Target: YlbF family regulator, whose sequence here may be a single domain of the protein: MNVMELAAELGKMIKADPRIEELNRARAAYEADKELQAAVNEYNAQSEALNQEYRKDTPDQEFLKLIEERIHALYKQISMNVNMVALNAAQDAVNSFMNEVNGEITYQITGERPCTHDCSTCSGCEH
Starting nanobody, numbered sequentially along the chain shown: QVQLQESGGGLVQAGGSLRLSCAASGNIDYPHIMGWYRQAPGKEREFVAAINFLGGTDYADSVKGRFTISRDNAKNTVYLQMNSLKPEDTAVYYCASLRPDYWGQGTQVTVSS

Backbone model:
Amino acid sequence: MNVMELAAELGKMIKADPRIEELNRARAAYEADKELQAAVNEYNAQSEALNQEYRKDTPDQEFLKLIEERIHALYKQISMNVNMVALNAAQDAVNSFMNEVNGEITYQITGERPCTHDCSTCSGCEH
Amino acid sequence: QVQLQESGGGLVQAGGSLRLSCAASGNIDYPHIMGWYRQAPGKEREFVAAINFLGGTDYADSVKGRFTISRDNAKNTVYLQMNSLKPEDTAVYYCASLRPDYWGQGTQVTVSS
């Protein structure tokens, strides 16, 4: 079995992992939540309006304040939504899983495990 | 109370690529629209790209299709991938948080022919 065949098998095993399955479910729920999608669409539109106004030579400060207030309200609504919370948690779990996979690959190449964010507790991580 | 630290600038030949990073630290209480601006000698600072907390992006016409802004919210870091660089892209590139208004110290990008 060559390197590319092993990579394909790894990809198949990752695709079947429960963390990937949960991420797929959470994305579907996120996309199906119409109230959440409306809030996200407005947040993106308000963000664009803020950026465009901010770039003007003489920005309208009252308009900027109104947009910022709306953006903060939308952010709170979005961040508290159960489907958004689930999606973020699922993404975090997949990111952590993929970091472990990549770490094992790096270990097999170099003989050392990578210390990515925090080496303060990495007993198996050499300097 | 946000500190922005740019990195990744340097000298590159025309047609080359660079990736800038901007790490944000400190008390980040509000969602930030993060962006990149640039200032060439003798010119006014101009907008390059922006990204909101949910990943929505906006670009200056002069960089569309060549530059890509992205962010990693877990690392509080924003990236600017600059491809197909031209001598006119030579400038100091500043990372900015657009509301609240915080700015980094800048990183030099020089594109030679």
The structures described here, and every verdict on whether a substitution strengthened, weakened or preserved binding, were computed, not measured.

The first variant carried Y30R, in CDR1 of the nanobody. It is predicted to bind about as tightly as the starting design, which therefore stayed the incumbent. Neither the original tyrosine nor the new arginine held a steady contact with the target, so the exchange of an aromatic ring for a positive charge had little to act on directly. The changes came from its neighbors: the binder's H32 gained a hydrogen bond to the target's Y43 and packed on I71, while P31 lost its packing on Y75. These shifts may have offset each other, though the contacts alone cannot settle that.

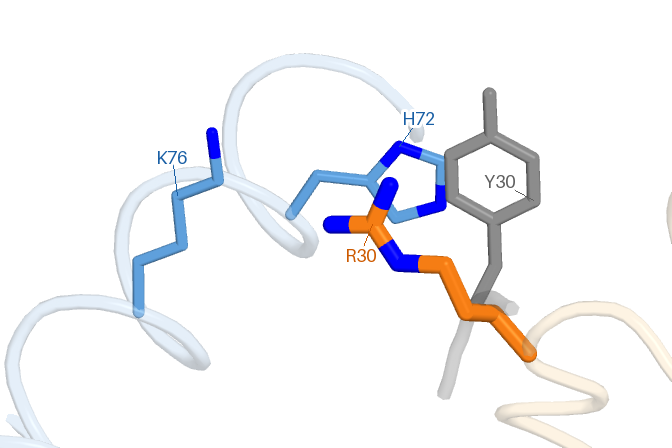
Close-up of Y30R, with the old side chain in gray, the new one in orange and the target's residues, including H72 and K76, in blue. Throughout, dashed lines are the polar contacts of just the one model drawn; a bond that most other predictions lack is treated as absent in the text.

Next came G56Y, in CDR2, made on the starting design without Y30R. This variant is predicted to bind more tightly, and it became the incumbent. Glycine has no side chain, and at position 56 it made only slight contact with the target's N44. Tyrosine packed against N44 and added a hydrogen bond to E48. A large side chain that is both aromatic and able to hydrogen-bond probably suits this polar patch, where glycine had almost nothing to offer. In CDR1, H32 now bonded to Y43 and packed on I71 and Y75, while P31 again let go of Y75.

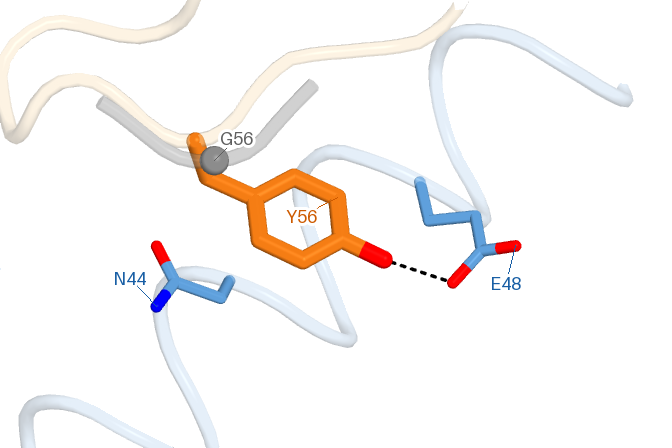
Close-up of G56Y beside the target's N44 and E48.

With Y56 in place, F53V was tried, also in CDR2. The variant is predicted to bind about as tightly as the incumbent, and the substitution was not kept. F53 had rested on the target's Y75; the smaller valine touched both Y43 and Y75, and H32 picked up a hydrogen bond to H72. Both side chains are nonpolar, which may be why the smaller one could stand in for the larger without a clear gain or loss.

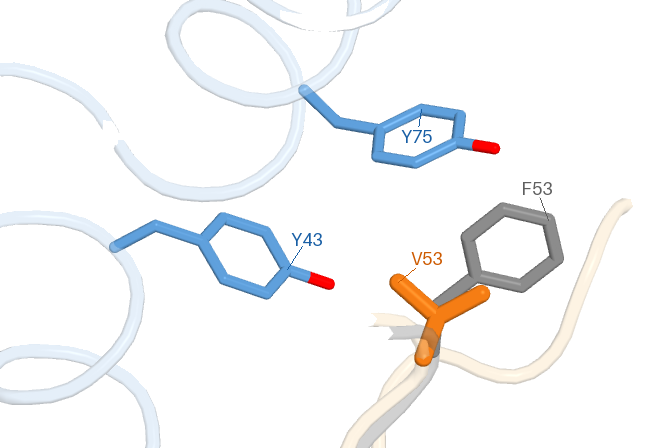
Close-up of F53V beside the target's Y43 and Y75.

R99V changed the middle of CDR3, and the resulting variant is predicted to bind more tightly. It became the new incumbent, carrying G56Y and R99V. On paper the arginine had much to lose: a salt bridge with the target's E68, a hydrogen bond to Q61, and packing against L50, L64 and E68. Valine gave up the charge pairing and the hydrogen bond, but packed against L50, E68 and I71. The likely inference is that a compact nonpolar side chain suits the greasy surface offered by L50 and I71, and that this outweighed the lost salt bridge.

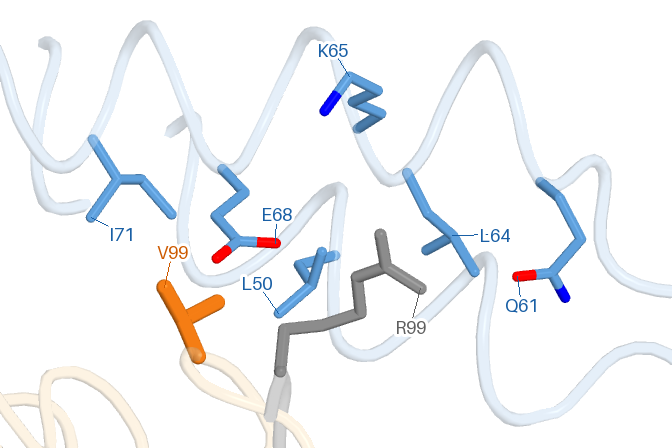
Close-up of R99V among the target's L50, Q61, L64, K65, E68 and I71.

Position 53 was then revisited with F53M. Again the variant is predicted to bind about as tightly as the incumbent, so phenylalanine stayed. In this background F53 had packed on both Y43 and Y75 of the target, and methionine kept only Y75. Nearby, L54 gained contact with Y75, while D101 in CDR3 lost both its hydrogen bond to Y54 and its packing there. Methionine is nonpolar and flexible, and may have preserved enough of the contact with Y75 to hold the balance.

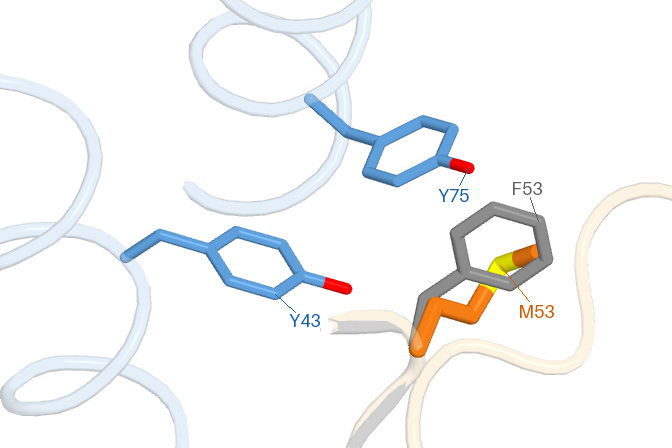
Close-up of F53M beside the target's Y43 and Y75.

H32Y, in CDR1, replaced one ring-bearing side chain with a larger one. The variant is predicted to bind far more weakly, and the incumbent was retained. H32 had been well engaged, with a hydrogen bond to the target's Y43 and packing against I71 and Y75. Y32 kept no steady contact with the target at all. Tyrosine can also hydrogen-bond and stack, so its extra size is a reasonable suspect, but the contacts show only that the histidine's role was lost.

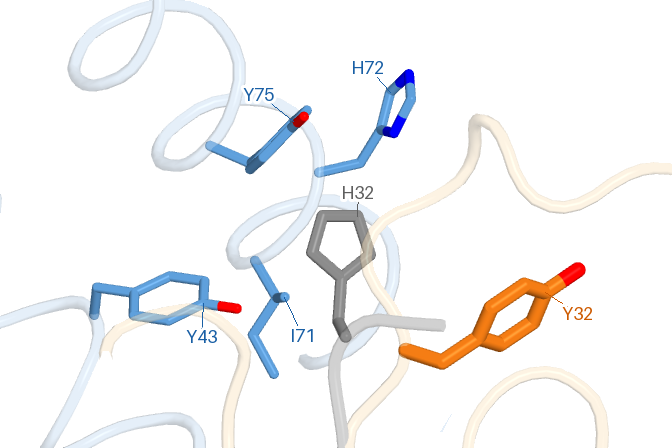
Close-up of H32Y among the target's Y43, I71, H72 and Y75.

N52S tested a smaller polar residue in CDR2. This variant, too, is predicted to bind far more weakly, and it was set aside. In the incumbent, N52 packed on the target's Y43 and S47 and hydrogen-bonded to N44 and S47. For the serine variant the modelling gave no binding arrangement that could be trusted, so its new contacts cannot be read. Serine is polar, but it is shorter and lacks asparagine's amide group, and it may have been unable to replace that cluster of contacts.

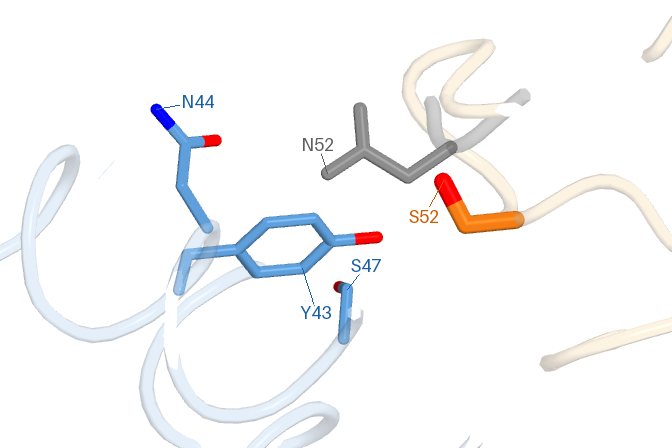
Close-up of N52S beside the target's Y43, N44 and S47.

I33K put a positive charge into CDR1 where a nonpolar side chain had been. The variant is predicted to bind far more weakly, and isoleucine was kept. I33 had packed on the target's S47 and L50. The model could not settle on a reliable placement for the lysine variant, so no replacement contacts can be described. A long charged side chain is probably costly at a spot that had been filled by nonpolar packing against L50.

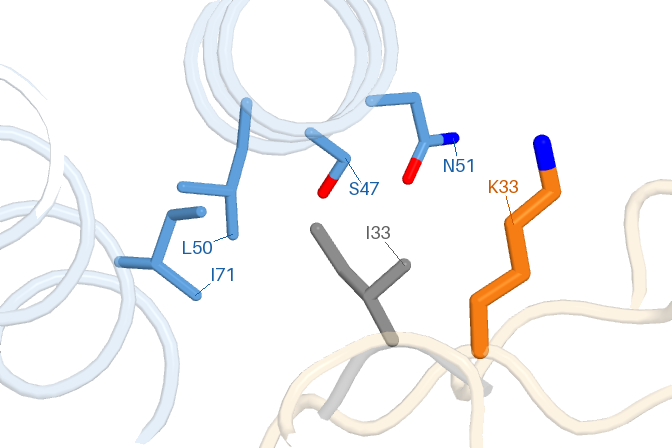
Close-up of I33K among the target's S47, L50, N51 and I71.

The same lysine was tried together with a second substitution: I33K with Y59H, the latter in CDR2. The pair is predicted to bind far more weakly than the incumbent, which did not change. Y59 had made no steady contact with the target, whereas I33 had its packing on S47 and L50. Once more the modelled placement was too uncertain to interpret. Since I33K had fared just as badly alone, Y59H evidently did not rescue it, but this variant says nothing about what Y59H would do by itself.

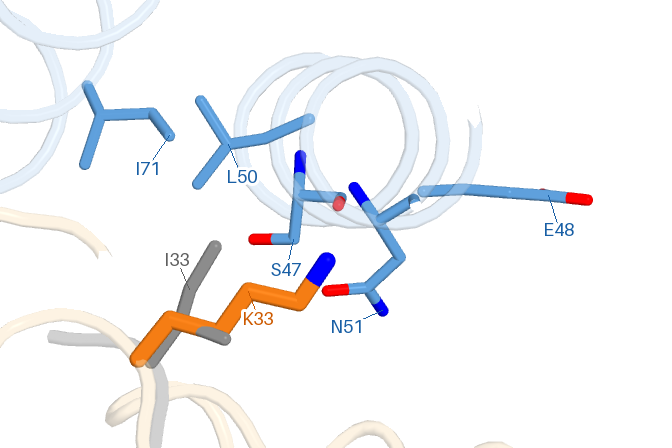
Close-up of I33K, laid onto the earlier design's pose, among the target's S47, E48, L50, N51 and I71.

P100V, in CDR3, is predicted to bind more weakly than the incumbent, and proline was retained. P100 had made only marginal contact with the target's E68, and V100 made none that lasted. The larger losses lay elsewhere: V99 no longer packed on L50 or E68, and H32 lost its hydrogen bond to Y43. Proline is rigid, so it may have helped hold the loop in a shape that let V99 reach the target.

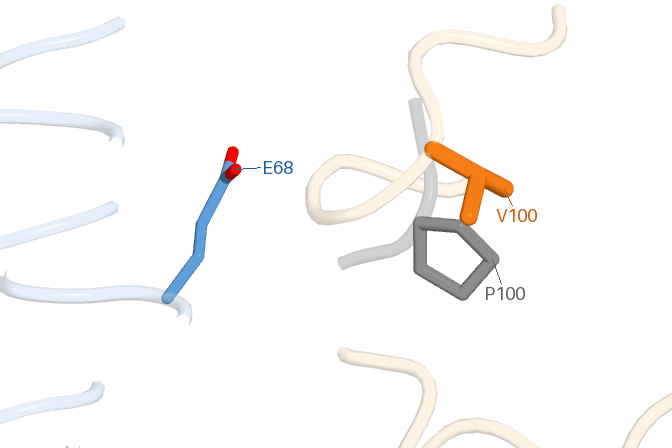
Close-up of P100V beside the target's E68.

Two substitutions were then made together: Y30R in CDR1, back in a changed background, and D101N in CDR3. The combined variant is predicted to bind more tightly, and both substitutions were carried forward in the new incumbent. Y30 had been packing on the target's Y75; R30 kept that packing and added a hydrogen bond to Y75. At position 101, the aspartate's hydrogen bond to Y54 and its packing there gave way to a faint touch from asparagine. L98, also in CDR3, gained packing on L50. The gain cannot be assigned to either substitution: D101N was never tested alone, and Y30R alone had made no clear difference in the starting design.

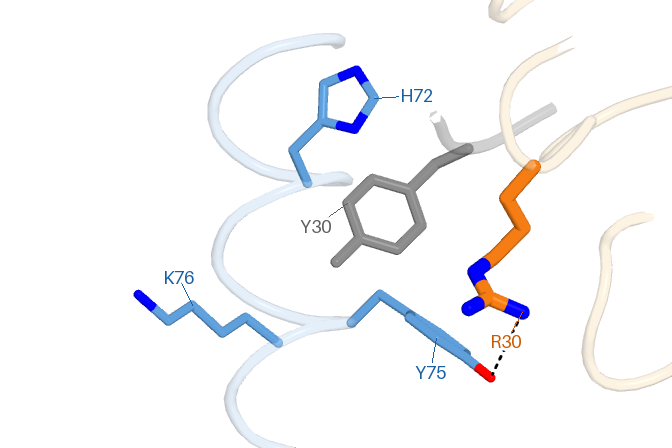
Close-up of Y30R beside the target's H72, Y75 and K76.

N52Y placed a large aromatic residue at the CDR2 position where serine had been tried. It is predicted to bind far more weakly than the incumbent, so asparagine stayed. N52 still packed on the target's Y43 and S47 and hydrogen-bonded to N44 and S47. No dependable arrangement emerged for the tyrosine variant. Its bulk may simply be too great for a space that asparagine filled while making polar contacts.

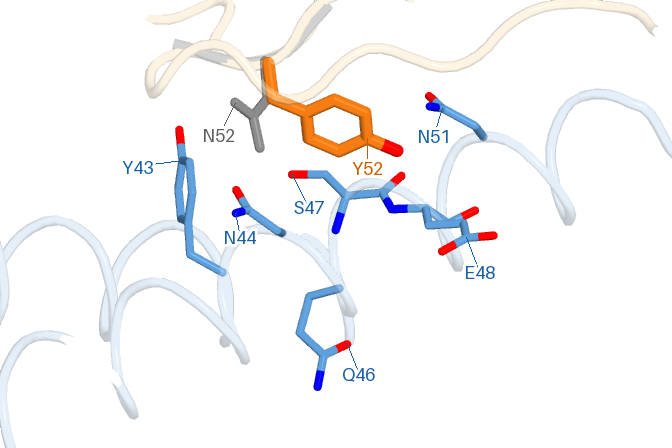
Close-up of N52Y, laid onto the earlier design's pose, among the target's Y43, N44, Q46, S47, E48 and N51.

N52Q was a gentler test of the same position, since glutamine keeps the amide group and adds only a little length. Even so, the variant is predicted to bind far more weakly, and it was not adopted. The same contacts with Y43, N44 and S47 were at stake, and again the modelled placement was too unsure to show what replaced them. Having the right chemical group was apparently not enough; its reach seems to matter as well.

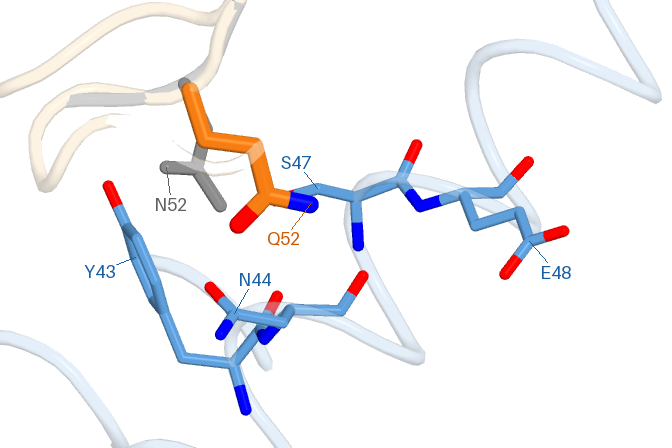
Close-up of N52Q, laid onto the earlier design's pose, among the target's Y43, N44, S47 and E48.

F53L brought a third nonpolar replacement to position 53. The variant is predicted to bind about as tightly as the incumbent, and phenylalanine remained. Leucine kept the packing on the target's Y75. Around it, I33 gained contact with N51 and V99 with H72, but V99 lost L50, R30 lost its packing on Y75, and the binder's D58 sat near E48, a residue of the same charge. The preserved nonpolar contact may explain the steady result, with the surrounding changes roughly canceling.

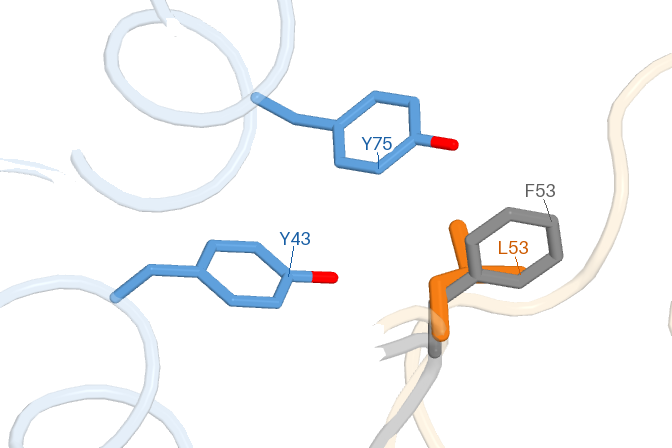
Close-up of F53L beside the target's Y43 and Y75.

L54G removed an entire side chain from CDR2. The variant is predicted to bind far more weakly, and leucine was kept. L54 had packed on the target's V40 and Y43. Glycine cannot supply that nonpolar surface, which is the simplest likely reason for the loss, although the variant's own placement was too uncertain to inspect.

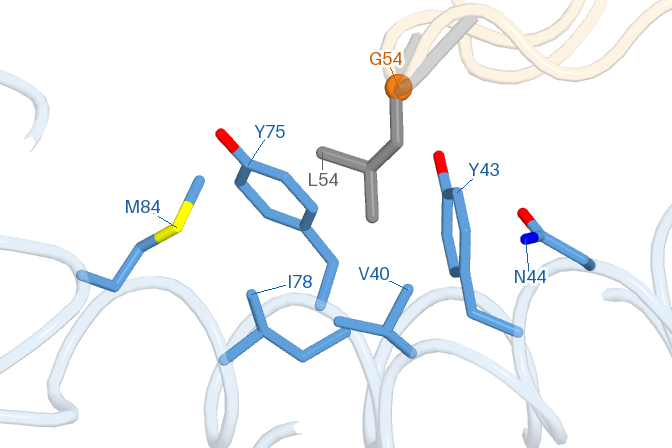
Close-up of L54G, laid onto the earlier design's pose, among the target's V40, Y43, N44, Y75, I78 and M84.

R30H returned to CDR1. It is predicted to bind about as tightly as the incumbent, and arginine stayed. Histidine still packed on the target's Y75 but lost the hydrogen bond that R30 had made there, and D58 again sat close to the like-charged E48. Packing on Y75 may therefore count for more at this position than that one hydrogen bond.

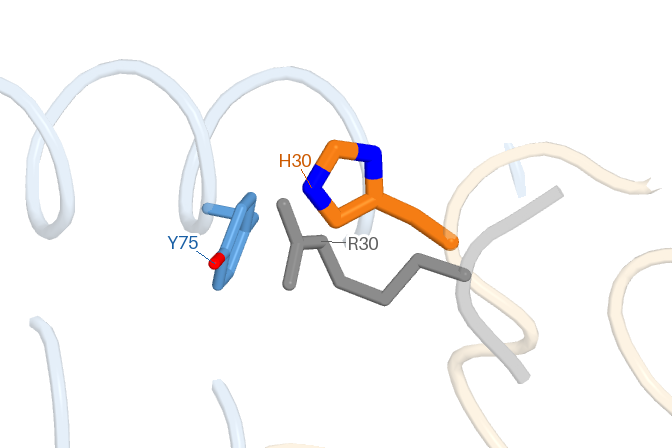
Close-up of R30H beside the target's Y75.

The best design overall was the variant that joined Y30R and D101N to the earlier G56Y and R99V. It is predicted to bind far more tightly than the starting nanobody, though its modelled interface merits only moderate confidence.

Final nanobody: QVQLQESGGGLVQAGGSLRLSCAASGNIDRPHIMGWYRQAPGKEREFVAAINFLGYTDYADSVKGRFTISRDNAKNTVYLQMNSLKPEDTAVYYCASLVPNYWGQGTQVTVSS

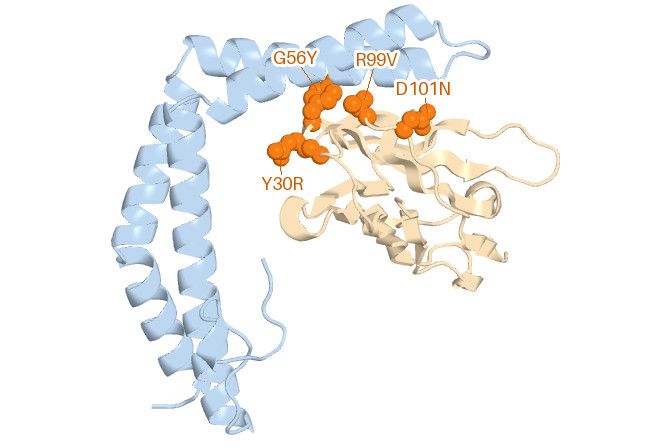
The whole final complex, with the target in pale blue, the binder in pale orange and the side chains that differ from the start as orange spheres.

For this target, the predictions favor a binder that fits closely against the helical surface around Y43, N44, S47, L50, I71 and Y75. CDR2 carries much of that fit. Position 52 favors asparagine: serine, glutamine and tyrosine were all predicted to be far weaker, so both size and polar character appear to matter. Position 54 needs a side chain with nonpolar bulk for V40 and Y43; glycine is to be avoided, and other nonpolar residues remain untested. Position 53 is more forgiving, since phenylalanine, valine, methionine and leucine came out about equal against Y75. At position 56, tyrosine is favored over glycine for its reach to N44 and E48.

In CDR1, position 33 favors nonpolar isoleucine over charged lysine, and position 32 favors histidine over tyrosine. Position 30 accepts arginine or histidine against Y75, but whether arginine improves on tyrosine there is unresolved. In CDR3, valine at 99 is favored over arginine despite the salt bridge given up, and proline at 100 is worth keeping. Asparagine at 101 belongs to the best design, but its own contribution is unknown. The main things to avoid are charge against L50, lost bulk beside V40 and Y43, and any casual change to N52 or H32.